Redesigning a minibinder against the Enterobacter agglomerans tail fiber assembly protein

This site on the Enterobacter agglomerans tail fiber assembly protein mixes nonpolar patches with amides, charged side chains and exposed backbone. A binder has to cover the greasy parts while replacing the hydrogen bonds that buried polar groups would otherwise make with water.

Target: MPKYFTKNTSPVGFYSTKPDDIESVEISDTQWLELVDAQNKGKVIRADAVGFPVIEDMPGPTPEVLMQIAESERQARLSHARDSISIWNTKLLMKRVLTESETEKLGVWMDYIDAVNAVDISDPHWPDVPK

Starting binder, 85 residues: SGAEIIKRAIKSYMENPEAVKDLGYEPAQYILQYLFSNFEGLSEEERRALIKLAAFVLENQGFEEEEAEKEAKVIVQKREEELAQ

A model of the two together, with the target as the first chain:
Amino acid sequence: MPKYFTKNTSPVGFYSTKPDDIESVEISDTQWLELVDAQNKGKVIRADAVGFPVIEDMPGPTPEVLMQIAESERQARLSHARDSISIWNTKLLMKRVLTESETEKLGVWMDYIDAVNAVDISDPHWPDVPK
Amino acid sequence: SGAEIIKRAIKSYMENPEAVKDLGYEPAQYILQYLFSNFEGLSEEERRALIKLAAFVLENQGFEEEEAEKEAKVIVQKREEELAQ
Repeated sequence: MPKYFTKNTSPVGFYSTKPDDIESVEISDTQWLELVDAQNKGKVIRADAVGFPVIEDMPGPTPEVLMQIAESERQARLSHARDSISIWNTKLLMKRVLTESETEKLGVWMDYIDAVNAVDISDPHWPDVPK
Repeated sequence: SGAEIIKRAIKSYMENPEAVKDLGYEPAQYILQYLFSNFEGLSEEERRALIKLAAFVLENQGFEEEEAEKEAKVIVQKREEELAQ
């Protein structure tokens, strides 16, 4: 269980031993459990003027945060697509012949990749995942 | 809507959990909040992904990787025990 809280990191930090180079305050195990429970229920932990932890309401996400979430989603979909076609791509690079079924499936995934790349991140509408 | 973007991201995260490495700390908090608010409805797979996300948040708060995973499991287990009562 951490016993020290610091306001001087971003995000605020928790340590089990008193940090040497950062101002900190000691907290109890009970306080730590309360802070973690609140954080899990959607609160944010901040520091008061003295440097002790306080629980505050988490604000709604900004457009910037929502765009970060959506861009992360784009990258996850692209990674999944790349993994899904990897064996077929390897076969083609080795000049092996794909079956008609494999060629069709590869085409569907390639169309999906094009659609994912074309999504407007400020108003995302994702294509359905193939299969 | 913002809520809809978060819901879709959760679905994509469940389909590709390794994407957590690309997730920023602040976005991760919003996804974590949504998952805990809907904890009763989470599948076993979703609860495992929740542990990974909670561990990621703790690592950003100064925890070492092994300690973060340990504490994240305790948090989820505590929630499960609360629901069993």

All structures and all effects on binding are computed, not measured. Each candidate is built on the template, meaning the best design so far, and compared with it.

The first candidate carries V20F and R79Y. Neither binder Val20, in a loop, nor Arg79, in helix 4, has a steady target contact. Predicted verdict: a gain. Phe20 rests against target Ser72, Glu73 and Ala76, and Tyr79 hydrogen-bonds to target Asp37. Either new attachment could be responsible, and both changes enter the template.

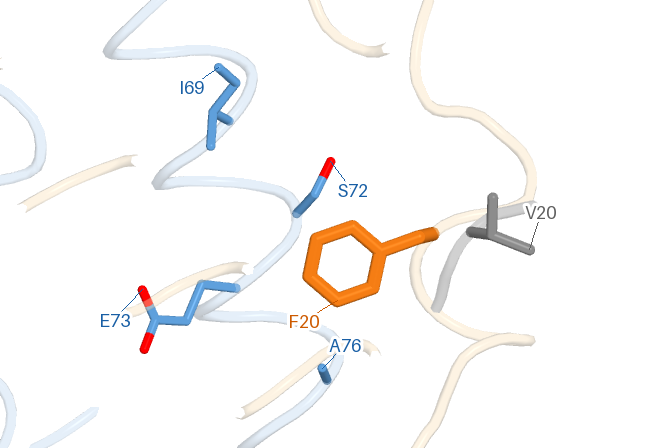
V20F near target Ile69, Ser72, Glu73 and Ala76, with the old side chain gray, the new one orange and target residues blue. Only one of the repeated predictions is pictured each time, with dashes for its possible hydrogen bonds; the discussion ignores those that don't recur across predictions.

Binder Ser12 in helix 1 hydrogen-bonds to target Glu73, and Phe36 in helix 2 lies against target Asn40. S12M with F36N is predicted to reduce affinity sharply. Met12 meets target Ser72, Glu73 and Ala76, while Asn36 bonds to the backbone of target Asn40. The new contacts apparently cannot make up for the serine's hydrogen bond, the aromatic ring, or both.

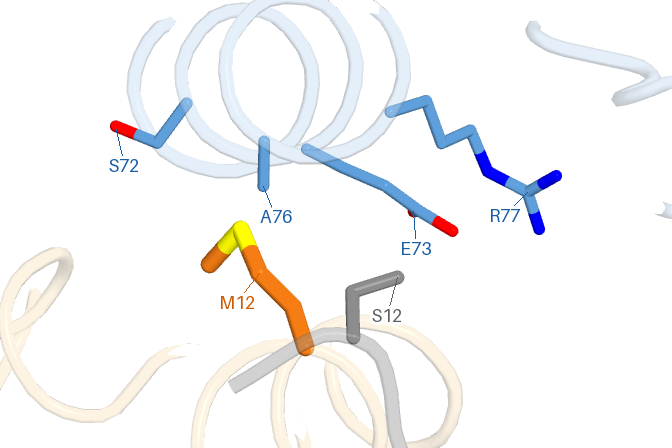
S12M beside target Ser72, Glu73, Ala76 and Arg77.

Binder Ile5 in helix 1 touches target Leu66, Ile69 and Pro124, and Gln33 in helix 2 touches target Gly42. For this binder, I5M with Q33E hinders predicted binding. Met5 loses Ile69, while Glu33 stays on Gly42. A poorer nonpolar fit or a charge near backbone carbonyls may be the cost.

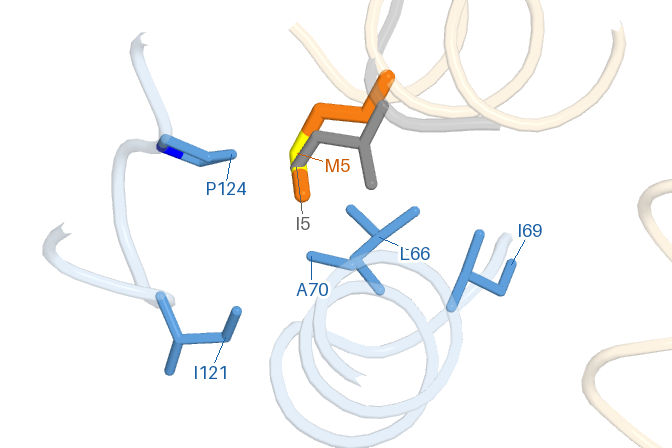
I5M among target Leu66, Ile69 and Pro124.

Two changes are made to helix 2: Q29L, where glutamine grazes target Gln39 and Met58, and S37I, where serine has no lasting contact. The computed outcome is an improvement. Leu29 settles against both target residues, Ile37 reaches target Lys41, and binder Gln33 gains hydrogen bonds to the backbone of target Gln39 and Lys43. Nonpolar neighbours one turn to either side may steady that glutamine. Both changes are kept.

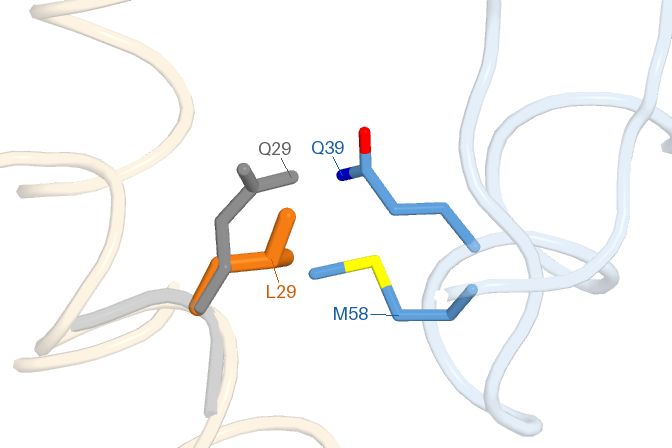
Q29L next to target Gln39 and Met58.

Binder Ala54 in helix 3 has no consistent target partner. It would seem that A54L leaves predicted affinity about where it was. Leucine only brushes target Asn40, probably burying too little to matter, and the template keeps alanine.

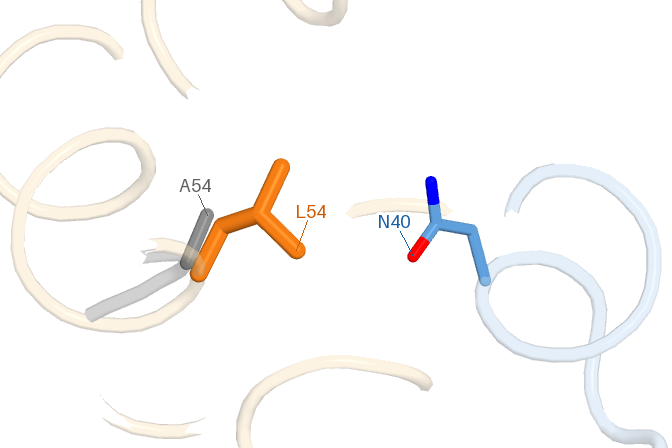
A54L near target Asn40.

Binder Ile6 in helix 1 contacts target Leu66. Gln61 in helix 3 lies against target Phe14, pairs with it backbone to backbone, and hydrogen-bonds to target Gln39. The candidate with I6A and Q61K is expected to bind far less avidly than the template. No reliable bound arrangement emerges, so contacts cannot apportion the loss.

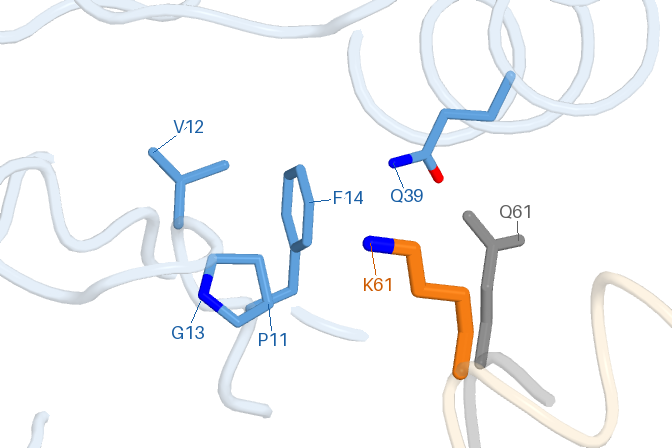
Q61K with target Pro11, Gly13, Phe14 and Gln39.

Next come Y25L, at a helix 2 tyrosine touching target Pro11, and Q61S, at the glutamine bonded to target Phe14 and Gln39. Predicted verdict: a large loss. Leu25 still touches Pro11, but Ser61 only skims target Gly13 and Phe14 and makes neither hydrogen bond. Serine may be too short, though Y25L could contribute.

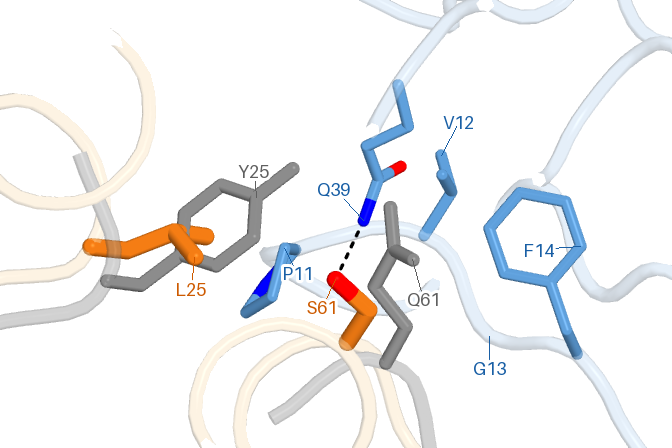
Q61S and Y25L with target Pro11, Gly13, Phe14 and Gln39.

Binder Arg8 in helix 1 lightly touches target Glu73 and Trp126, and loop residue Leu23 grazes target Gln68, Ile69 and Ser72. R8H with L23H is predicted to reduce affinity. His8 meets Trp126 and His23 hydrogen-bonds to Ser72, but binder Ile6, Ala19 and Phe20 each lose a contact. The histidines may unsettle the surrounding packing.

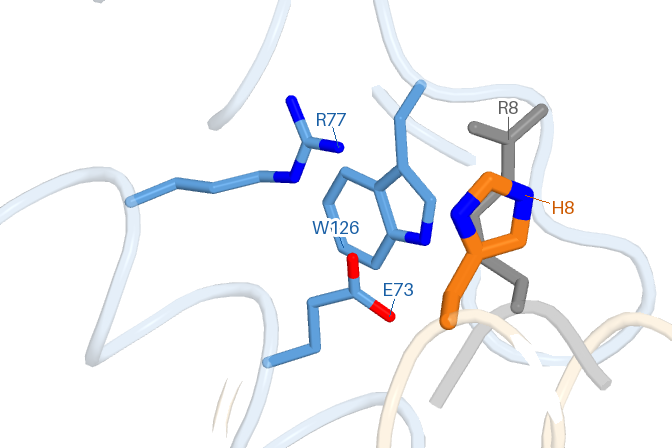
R8H near target Glu73, Arg77 and Trp126.

Binder Phe36 covers target Asn40. On its own, F36R hinders modelled binding. Arginine scarcely reaches Asn40, binder Gln33 loses both bonds to the target backbone, and binder Ile37 leaves target Lys41. The phenyl ring probably helps seat this end of helix 2.

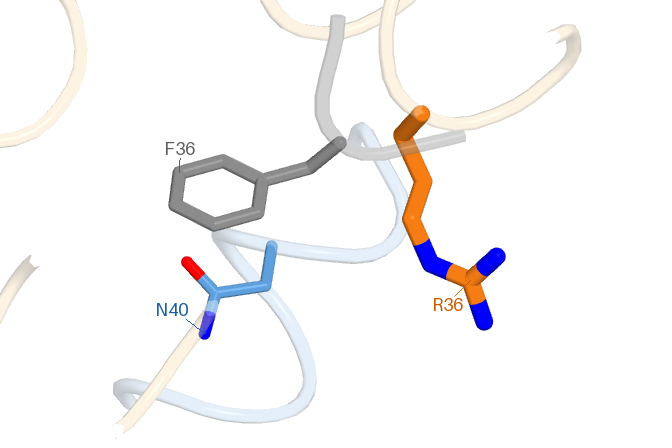
F36R beside target Asn40.

A single change, Q33R, replaces the glutamine that bonds to the backbone of target Gln39 and Lys43 and touches Asn40 and Gly42 between them. The computed outcome is a decline. Arg33 retains only Gly42. An amide both donates and accepts hydrogen bonds, whereas arginine's longer side chain only donates, which likely suits this backbone less well.

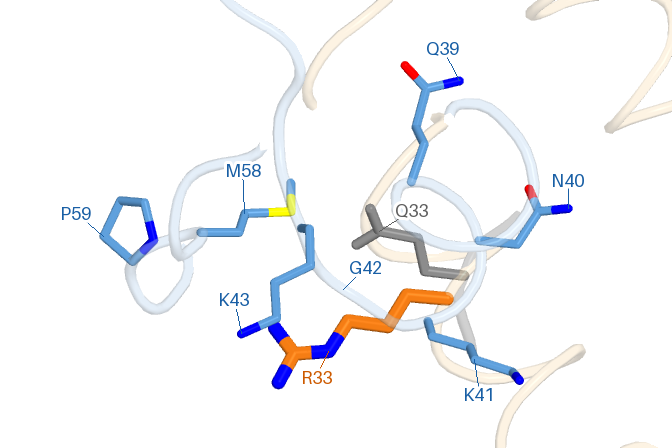
Q33R with target Gln39, Asn40, Gly42 and Lys43.

Binder Leu29 contacts target Gln39 and Met58, and loop residue Phe63 sits among target Lys3, Phe14 and Trp32. It would seem that L29W with F63L leaves predicted affinity much lower. Trp29 adds a bond to the Gln39 backbone, but binder Tyr30 and Gln33 each lose a hydrogen bond, and Leu63 loses Phe14. Crowding along helix 2 and lost aromatic packing are both plausible causes.

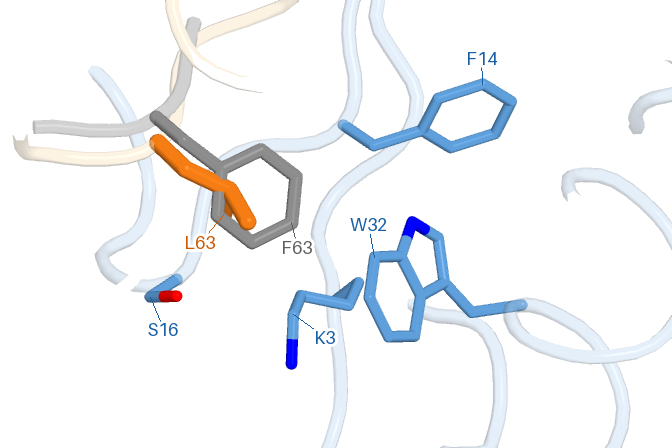
F63L among target Lys3, Phe14, Ser16 and Trp32.

Binder loop residue Asn16 brushes target Ser79, and Glu71 in helix 4 rests on target Trp32. The candidate with N16D and E71R is expected to bind about as well as the template. Both contacts persist, suggesting that Trp32 accepts a long side chain of either charge. Neither change is kept.

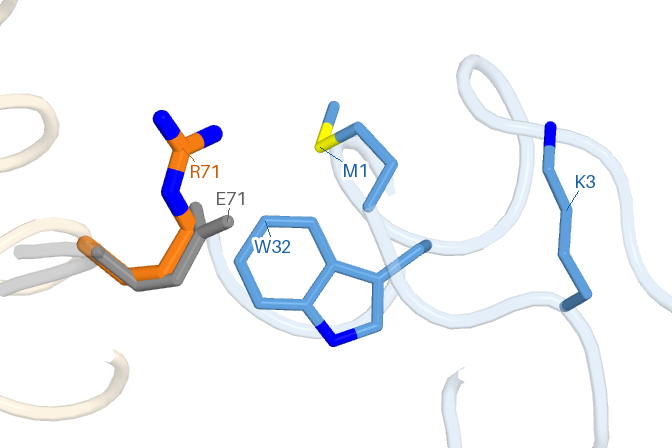
E71R near target Met1, Lys3 and Trp32.

F20M replaces the ring on target Ser72, Glu73 and Ala76, while Q61K replaces the partner of target Phe14 and Gln39. Predicted verdict: a large loss. The binder cannot be placed with confidence. Both Lys61 candidates end this way, which casts suspicion on lysine without isolating it.

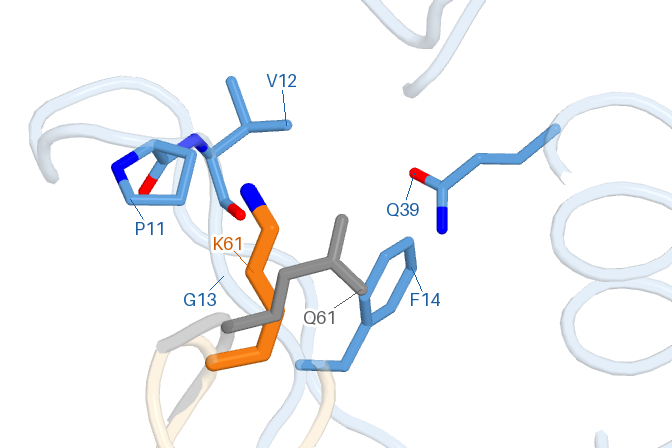
Q61K laid onto the template's pose, with target Pro11, Phe14 and Gln39.

Binder Asn38, in a loop, makes no sustained target contact. N38D, compared with the template, is predicted to enhance affinity. Asp38 makes none either, so the contacts do not explain the gain. The change joins the template.

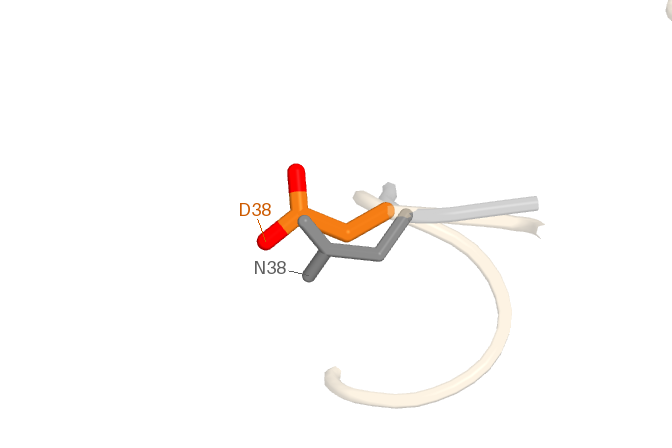
N38D, with no target residue close enough to be drawn.

Binder Ala9 in helix 1 grazes target Ile69 and Glu73, while Gln33 bridges the backbone of target Gln39 and Lys43. For this binder, A9L with Q33N greatly hinders predicted binding. No dependable complex emerges. Leucine might crowd the interface, or the shorter amide might fail to span the bridge.

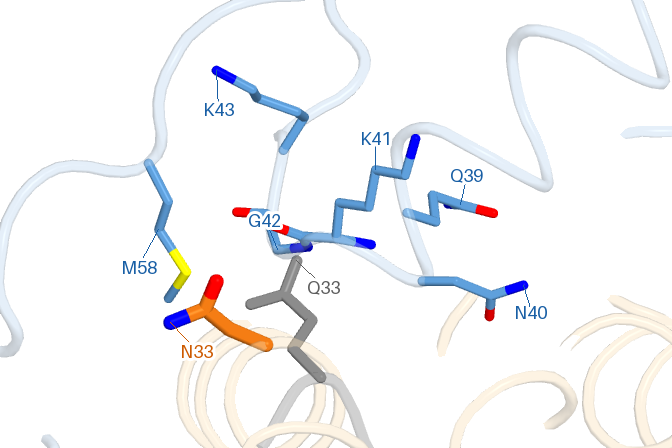
Q33N with target Gln39, Gly42, Lys43 and Met58.

Two changes are made together: I6W, at the isoleucine on target Leu66, and F36Y, at the ring on target Asn40. The computed outcome is a steep decline. The binder's placement is too uncertain to show whether tryptophan's bulk, the added hydroxyl or both are responsible.

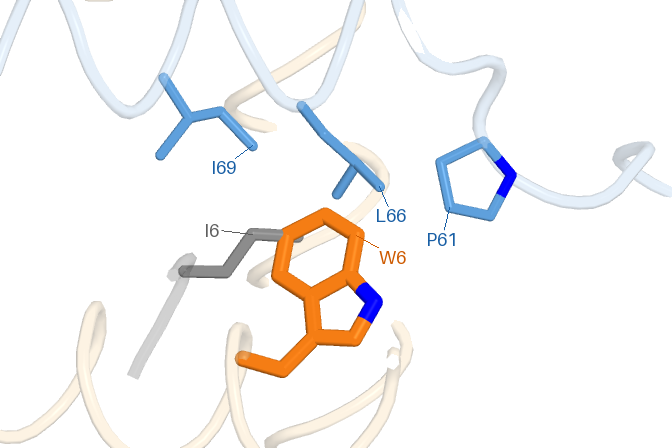
I6W near target Pro61, Leu66 and Ile69.

Binder Leu23 lightly touches target Gln68, Ile69 and Ser72. It would seem that L23F leaves predicted affinity lower. Phe23 presses on Ser72, and despite some gains elsewhere, binder Pro27 loses target Val65 and binder Ile31 loses target Ile69. As with histidine, a ring here may disturb nearby packing.

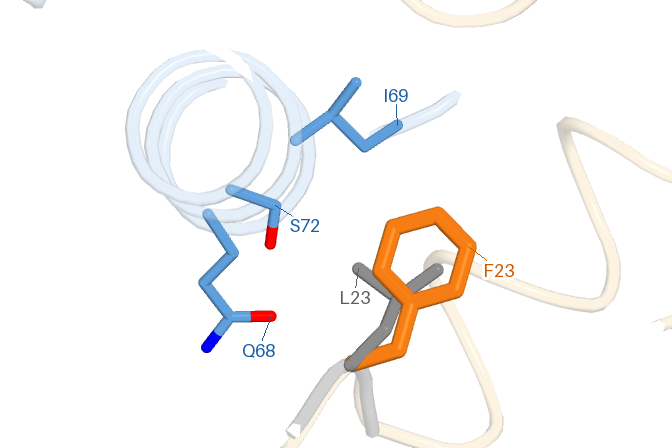
L23F beside target Gln68, Ile69 and Ser72.

Binder Gln61, bonded to target Phe14 and Gln39, now changes alone. The Q61I candidate is expected to bind far less avidly than the template. Ile61 keeps the Phe14 backbone pairing and touches target Pro11, but the Gln39 bond disappears, as do the bridge made by binder Gln33 and the contact of binder Ile37 with target Lys41. The glutamine's long, neutral amide seems to be what matters, consistent with the serine and lysine candidates.

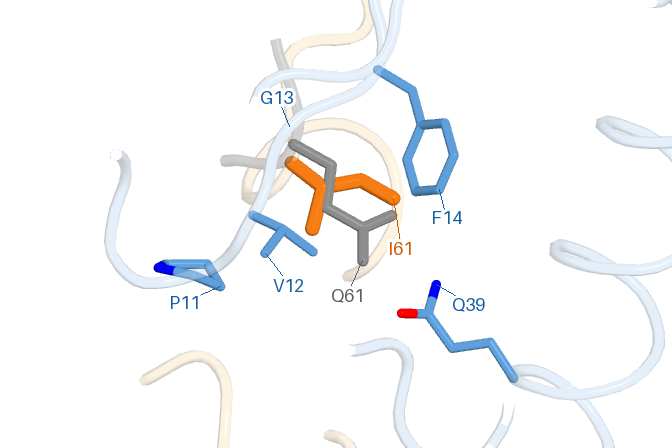
Q61I with target Pro11, Phe14 and Gln39.

Binder Gly2 in helix 1 skims target Leu66. Tyr30 in helix 2 lies across target Met58, Gly60, Pro61 and Val65 and bonds to the backbone of target Pro59 and Gly60. The changes are G2E and Y30L. Predicted verdict: a loss. Glu2 reaches Pro61 and Leu66, but Leu30 keeps only Pro61. Losing the ring and hydroxyl is the likelier cause, though it is not tested alone.

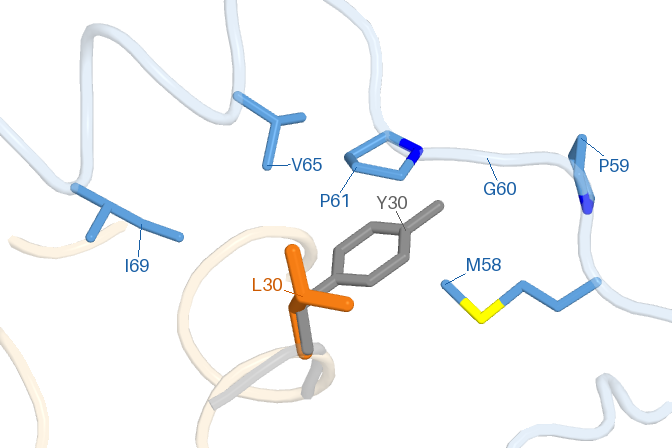
Y30L with target Met58, Pro59, Gly60, Pro61 and Val65.

The best design carries V20F, Q29L, S37I, N38D and R79Y. It has a confidently modelled interface and is predicted to bind far better than the start.

Final binder: SGAEIIKRAIKSYMENPEAFKDLGYEPALYILQYLFIDFEGLSEEERRALIKLAAFVLENQGFEEEEAEKEAKVIVQKYEEELAQ

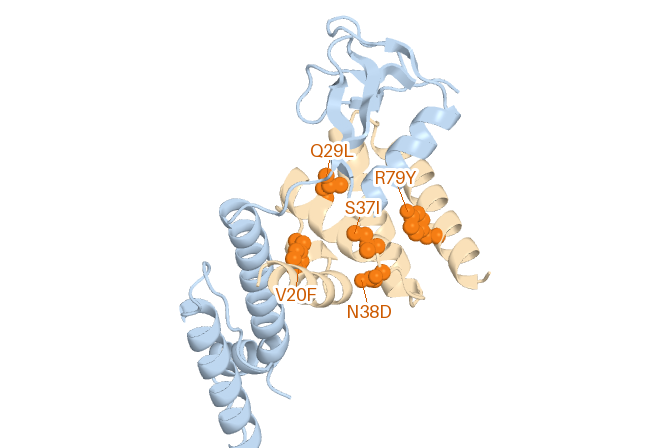
The final complex, with the target pale blue, the binder pale orange and side chains that differ from the start as orange spheres.

Against this target, the predictions favor glutamine at binder positions 61 and 33, the first bonding to target Gln39 and the second bridging the backbone of target Gln39 and Lys43, along with Phe36 over target Asn40. Single changes support all three, and also Asp38, for unclear reasons.

Paired changes give less direct support for binder Tyr30 along the target's Met58 to Pro61 loop, Phe63 against target Phe14 and Trp32, and Ile5 and Ile6 on target Leu66. The predictions also favor two binder pairs: aliphatic Leu29 and Ile37 flanking Gln33, and aromatic Phe20 and Tyr79 reaching target Ala76 and Asp37, respectively. They disfavor replacing either glutamine, putting arginine at binder position 36 or a ring at 23, and, less certainly, trimming the interface aromatics to leucine or placing tryptophan at 6 or 29.